Nanobody design against succinyl-CoA:3-ketoacid coenzyme A transferase subunit B

The starting design was a 112-residue nanobody, modelled with all three CDRs against subunit B of succinyl-CoA:3-ketoacid coenzyme A transferase from a Bacillota bacterium. Every structure and binding effect described here was computed, and none was measured.

Target sequence, possibly a single domain of the protein: MDATILGALEVDQTGSIANWAIPFAEGKYLPGMGGAMDLVGGARKVIAILQHCDKQGGSKILRTCSLPLTGRGVVSTIITELAVFRVDSEGLVLEELTEDMTVEELRSVTDAEFRVPPGGPRRYDTGA

Starting nanobody: EVQLVESGGGLVQAGGSLRLSCVASGIGARLYAMAWYRQPPGNERDWVATIILRDTGYADSVKGRFTVSRDNAKNTLYLQMNSLEPEDTATYYCWDMINQIWGQGTLVTVSS

In silico complex, binder last:
């Protein structure tokens, strides 16, 4: 896999991320901000993986990160247990949505703005 | 709470094959971003394979021999292990990257 995988405390709609690298993927640890910046220049995927909401129910997918950044504008894909977002020059696009949730419900738990592609997002079948 | 349960481990001769399963259950259990790790006796936990959405990645030591896959309808992650070697002996764990939850592990022993 030619991608770098980051665990995140927060990620925002510009693709900025506050966290530390996930040590368990082939994409290696990303120390601080240095490794993430190299990936932007190298046209590699940077995937942020996180739970959608914090322990208090607040969105971790934000309009703007509130914590010190570990990478600015480096994330291309955001994956949560609810959804998959792609980051482009205009912000987030909802590519996949869990089968037991509507787009409207997703918006109610997501601070960041996102667009819905023509025909809607794909559904992830969980076997439920 | 998300729970992961591995199975399919056992004793196998070198050159043999095993398929490991990791069944995910509980509210929020998804297979979007999953990995297999292994811990050889007396050693640290090593990355084996990753499946994120439709993309897969493998450690060099297992490329061409191991295949990760999932069946979303059964909420089950698989690791097909072929051409097993004694060095593959380890406890194998599945890991849910989103929920940061490990399974309990399943032991694979490869005899020469």
């Amino acid at each position: 896999m030619d991608a770098t995988i980051l665990g995140a405390l927060e990620v925002d709609q510009t693709g900025s991320i506050a966290n530390w690298a996930i040590p368990f993927a082939e994409g290696k640890y990303l120390p601080g901000m240095g490794g993430a910046m190299d990936l932007v220049g190298g046209a590699r995927k940077v995937i942020a993986i996180l739970q959608h909401c914090d322990k208090q129910g607040g969105s971790k997918i934000l309009r703007t990160c509130s914590l010190p950044l570990t990478g600015r504008g480096v994330v291309s894909t955001i994956i949560t247990e609810l959804a998959v977002f792609r980051v482009d020059s205009e912000g987030l696009v909802l590519e996949e949505l869990t089968e037991d949730m509507t787009v409207e419900e997703l918006r109610s738990v997501t601070d960041a703005e996102f667009r819905v592609p023509p025909g809607g997002p794909r559904r992830y079948d969980t076997g439920a | 709470e998300v729970q992961l349960v591995e199975s399919g481990g056992g004793l196998v001769q070198a050159g043999g094959s095993l398929r490991l399963s990791c069944v995910a259950s509980g509210i929020g259990a998804r297979l979007y971003a999953m990995a297999w790790y292994r811990q050889p006796p007396g050693n640290e936990r090593d990355w084996v394979a990753t499946i994120i959405l439709r993309d897969t990645g493998y450690a060099d030591s297992v490329k061409g021999r191991f295949t990760v896959s999932r069946d979303n309808a059964k909420n089950t992650l698989y690791l097909q292990m072929n051409s097993l070697e004694p060095e593959d002996t380890a406890t194998y764990y599945c890991w849910d990257m989103i929920n940061q939850i490990w399974g309990q592990g399943t032991l694979v022993t490869v005899s020469s």

Numbering is sequential along each chain, not by an antibody scheme. The nanobody lay across a hydrophobic patch on the target's strands, formed by I5, I47, I49, I79 and V84, with the acidic E81, E96 and D100 nearby. CDR1 reached the target's I79, E81 and Y124, CDR2 covered its M1, I5 and V84, and CDR3 rested on its I49 and Q51. The nanobody's R54 formed a salt bridge with target E96, and its framework residue N72 hydrogen-bonded to target Y124.

Step 1. A29->L enlarged a CDR1 residue that had no consistent contact with the target. The predicted effect was neutral, and the starting design stayed the running best. The leucine found no partner either, and a shift in pose traded some neighboring contacts for others.

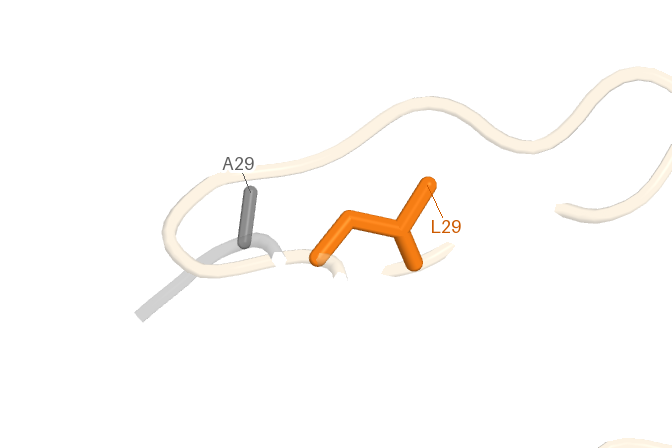
A29->L has no target residue near enough to draw; close-ups show the old side chain in gray, the new one in orange and target residues in blue. Here and below, any dashes link polar atoms that lie close in one sampled model; the discussion ignores those that don't recur across predictions.

Step 2. M97->I replaced a CDR3 methionine that lay against target I49. The mutation was expected to hurt and was dropped. The variant could not be placed reliably on the target. Since both residues are hydrophobic, shape may have mattered, with the branched isoleucine less able to adapt than methionine.

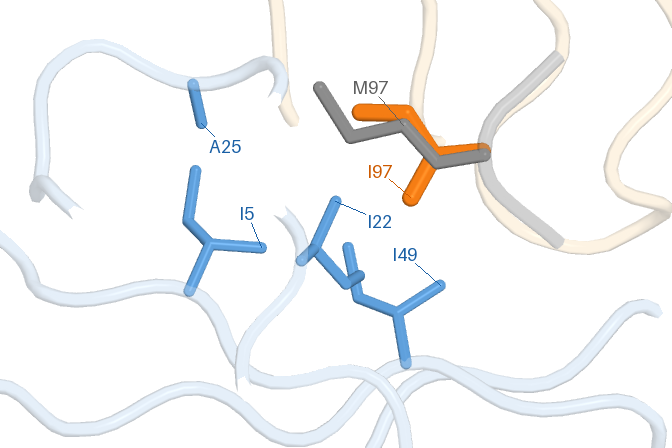
M97->I, overlaid on the earlier pose, with target I5, I22, A25 and I49.

Step 3. Y32->F/D55->E changed a CDR1 tyrosine touching target I79, V84 and Y124, and a CDR2 aspartate touching target M1. The pair scored about level with the running best and was not kept. F32 lay against the target's T80, E81 and Y124, while E55 stayed on M1. The tyrosine hydroxyl seemed dispensable, unless the two mutations offset each other.

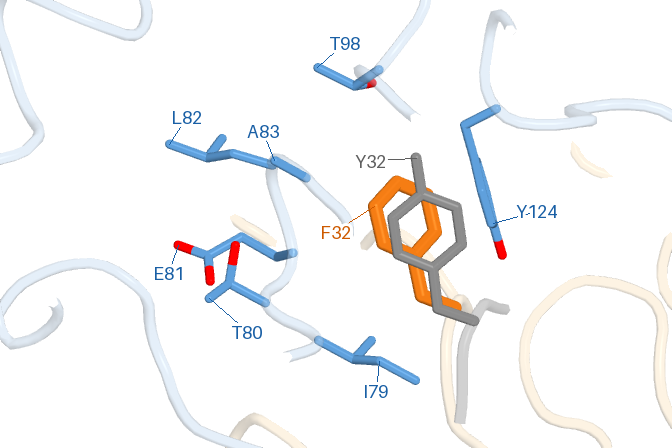
Y32->F with target I79, T80, E81 and Y124.

Step 4. I98->K put a charge in place of the CDR3 isoleucine that nestled among target I49, Q51, T80 and E81. This was predicted to be severely damaging and was discarded. No dependable pose emerged. Despite the nearby glutamate, the site probably needed a compact nonpolar group, and partly burying a lysine would be costly.

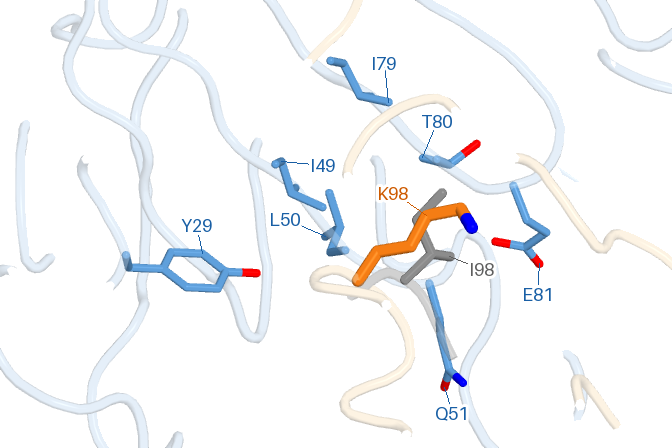
I98->K with target I49, Q51, T80 and E81.

Step 5. G28->H/Y32->L altered two CDR1 residues, a glycine that only grazed target E81 and the tyrosine on target I79, V84 and Y124. The combination was computed to be favorable and became the running best. In a shifted pose, H28 leaned on the target's E81 and L82, and L32 held on to I79 and Y124. The histidine's added surface was a plausible source of the gain, but neither mutation was made alone.

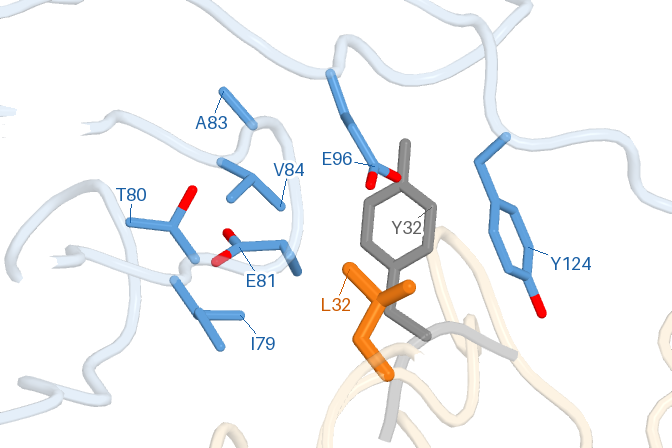
Y32->L with target I79, E81, V84 and Y124.

Step 6. H28->N/I98->T exchanged the histidine on target E81 and L82 and the isoleucine on target I49, Q51, T80 and E81. The variant scored far below the running best, which stood. Its placement was too uncertain to read contacts from. Loss of nonpolar packing at 98 would fit the lysine result, although N28 may have contributed.

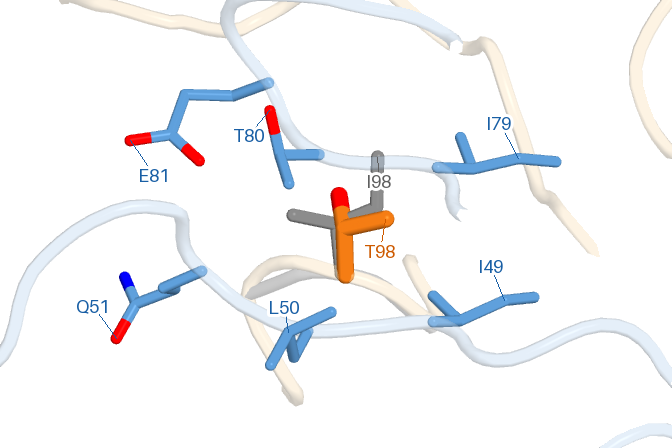
I98->T, overlaid on the earlier pose, with target I49, Q51, T80 and E81.

Step 7. R30->M/W95->I removed a CDR1 arginine that lay on target Y124, with a backbone hydrogen bond to it, and a CDR3 tryptophan that brushed target L30 and P31. The predicted effect was negative, so both were left behind. M30 spread over the target's E81, L82, T98, Y124 and T126, but I95 had no lasting contact, and the nanobody's A33 and M97 came off target I49. That loosening on the hydrophobic patch may have outweighed the new packing.

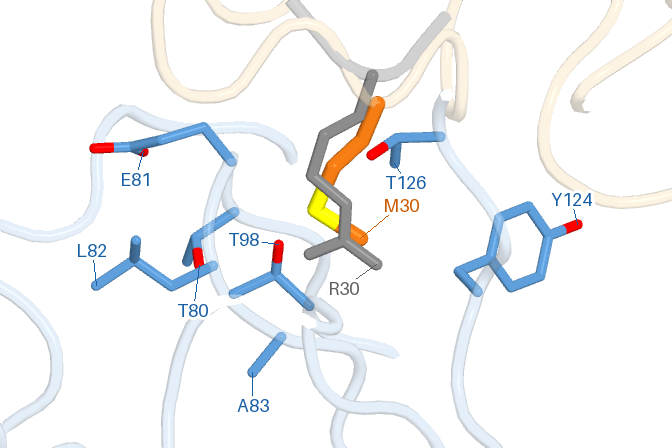
R30->M with target E81, L82, T98, Y124 and T126.

Step 8. L32->R/I52->V changed the leucine on target I79 and Y124 and a CDR2 isoleucine on target I5. Together they were expected to help, and both were carried forward. R32 kept the leucine's packing, hydrogen-bonded to the backbone of target E81 and took over the salt bridge to target E96 from the nanobody's R54. As the pose shifted, the smaller V52 reached the target's I47 and I49 as well as I5. Arginine seemed well suited to its site, offering an aliphatic stem to the hydrophobic surface and a charged tip to the acid beyond it.

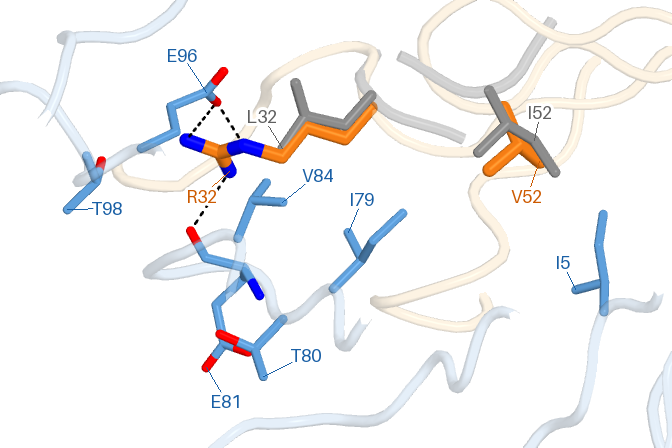
L32->R/I52->V with target I5, I79, E81 and E96.

Step 9. A33->W/T50->I added bulk at a CDR1 residue just touching target I49 and a CDR2 residue just touching target I5. The result was computed to be highly unfavorable, and the pair was rejected. No reliable complex was obtained. There may have been too little room over the strands, particularly for tryptophan, though the two effects could not be separated.

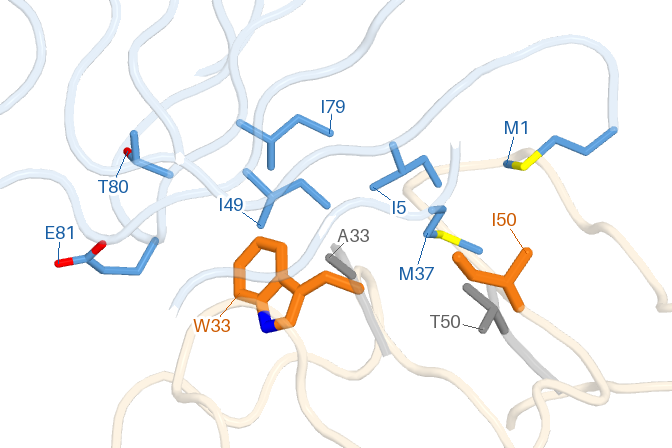
A33->W/T50->I with target M1, I5, I49 and I79.

Step 10. R32->K swapped the arginine that touched target I79 and Y124 and bonded to target E96 and the E81 backbone. Lysine was predicted to be tolerated, with no clear gain, so arginine stayed. K32 preserved the packing and the salt bridge, and its hydrogen bond went to the backbone of target T80. Either long, positive side chain apparently served.

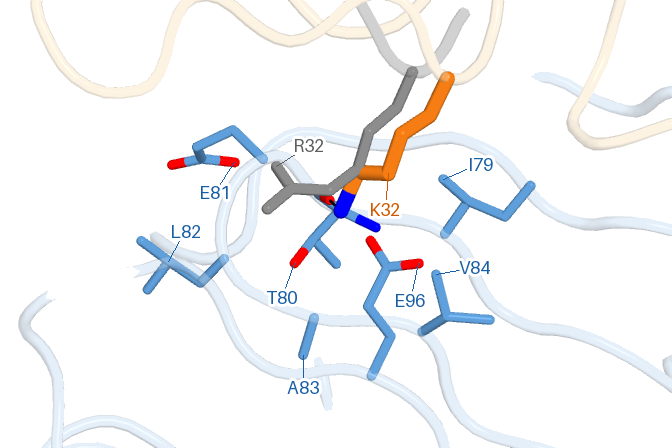
R32->K with target I79, T80, E81 and E96.

Step 11. H28->K replaced the ring resting on target E81 and L82. It scored below the running best and was not adopted. The pose moved, and the lysine only skimmed those residues. Close packing seemed more useful here than a positive charge near E81, which also lent some support to the histidine's role in step 5.

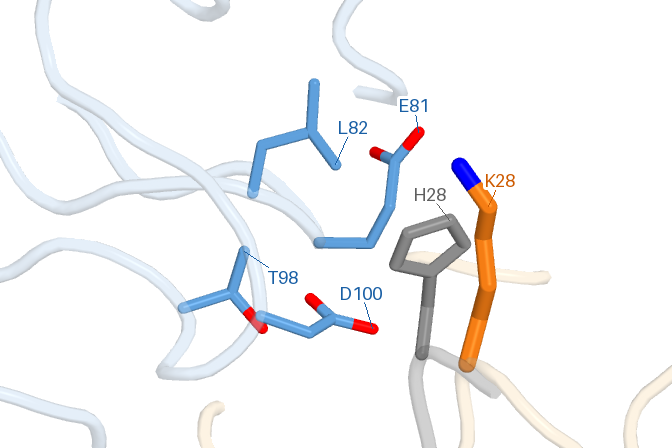
H28->K with target E81, L82, T98 and D100.

Step 12. R32->E/G57->L reversed the charge paired with target E96 and enlarged a CDR2 glycine that had no regular target contact. The pair was expected to hurt, leaving the running best unchanged. In an altered pose, E32 still touched target Y124 but sat close to the like charge of E96, and L57 made only glancing contact with target I5. Repulsion was the likeliest cause, though the leucine's share was unknown.

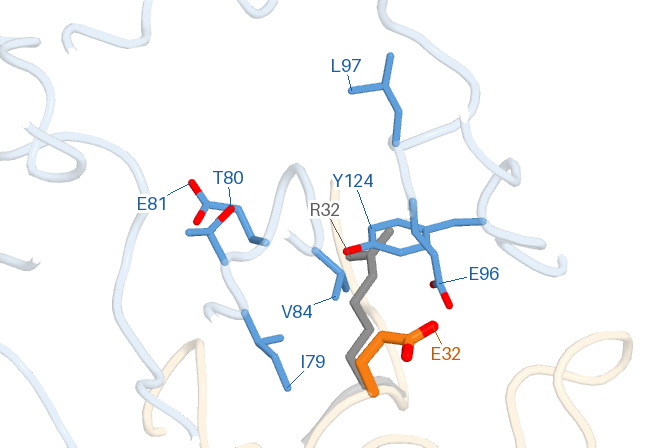
R32->E with target I79, E81, E96 and Y124.

Step 13. R32->M put a long, uncharged side chain in place of the arginine spanning target I79, E81, E96 and Y124. The predicted effect was strongly negative, and arginine was retained. M32 touched only target Y124, and the pose shifted. The nanobody's R54 regained target E96, but its L31 and N72 lost their hydrogen bonds to Y124. The arginine's polar bonds may have held this arrangement together. Charge was not the whole story, however: uncharged residues had served in earlier designs, and the contacts did not explain why methionine fared worse than the glutamate variant.

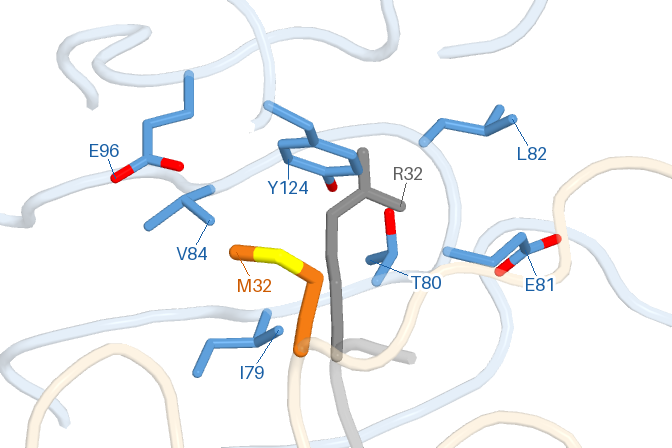
R32->M with target I79, E81, E96 and Y124.

Step 14. N99->Y changed a CDR3 asparagine that hydrogen-bonded to target Q51. The mutation was predicted to be advantageous and entered the running best. The tyrosine gave up that bond and lay against both Q51 and E81 of the target. A broad, uncharged ring probably covered this polar edge better than the small amide.

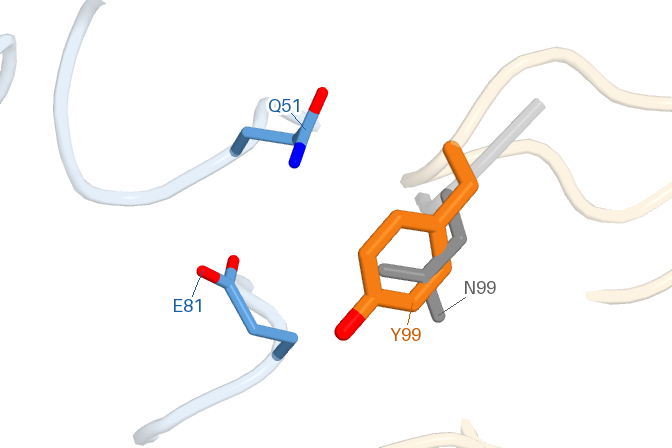
N99->Y with target Q51 and E81.

Step 15. T50->K/V52->E charged two CDR2 residues, the threonine at the fringe of target I5 and the valine on target I5, I47 and I49. This variant scored well below the running best, by a large margin, and was set aside. K50 lay on the target's I5 and E52 on its I5, I47 and I79, while the pose shifted and the nanobody's R32 lost its bond to the target E81 backbone. Pressing charges against isoleucines probably cost hydration with little in return.

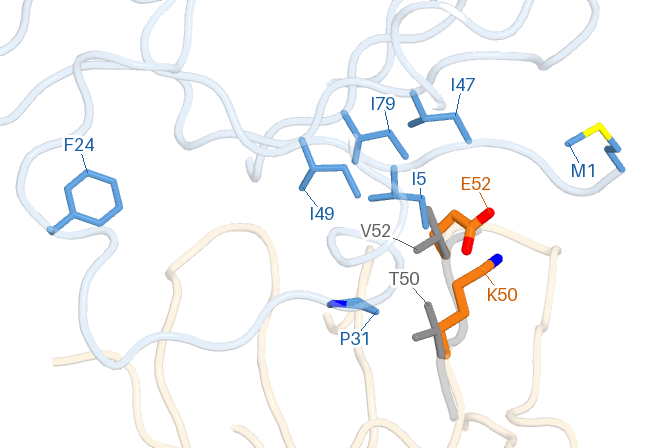
T50->K/V52->E with target I5, I47, I49 and I79.

Step 16. Y99->D shortened the side chain lying across target Q51 and E81 and made it acidic. It was computed to be very unfavorable, so tyrosine remained. D99 hydrogen-bonded to target Q51, as asparagine had, but placed a negative charge beside target E81. Repulsion, added to the loss of the ring's packing, was the likely reason.

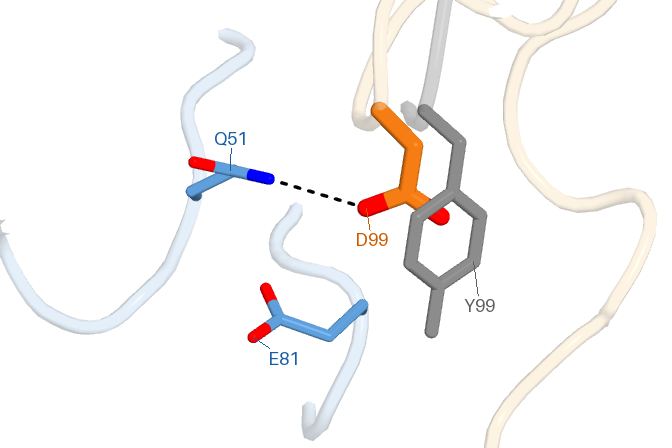
Y99->D with target Q51 and E81.

The best design overall came from step 14 and carried G28->H/Y32->R/I52->V/N99->Y relative to the start. It was predicted to bind far better than the starting nanobody, and its interface was modelled with confidence.

Final nanobody: EVQLVESGGGLVQAGGSLRLSCVASGIHARLRAMAWYRQPPGNERDWVATIVLRDTGYADSVKGRFTVSRDNAKNTLYLQMNSLEPEDTATYYCWDMIYQIWGQGTLVTVSS

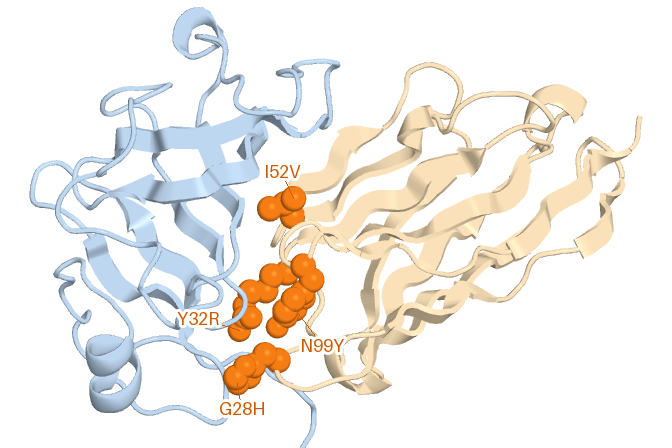
The whole final complex, with the target in pale blue, the nanobody in pale orange and side chains that differ from the start as orange spheres.

For this target, the predictions favored nonpolar side chains over the hydrophobic strands: the nanobody's V52 on target I5, I47 and I49, its L53 on target I79 and V84, and its A33, M97 and I98 around target I49. At binder position 32 they favored arginine or lysine, long enough to cross target I79 and pair with E96. Rings were preferred on the rim, with binder H28 on target E81 and L82 and binder Y99 on target Q51 and E81. Hydrogen bonds from binder L31 and N72 to target Y124 completed the modelled interface, along with salt bridges from binder R30 to target E99 and binder D55 to target K45.

The predictions argued against acids facing target E81 or E96, methionine at binder position 32, isoleucine at 97, and lysine at 28 or 98. On the weaker evidence of paired mutations, they also disfavored threonine at 98, charges at 50 and 52, and extra bulk at 33 and 50.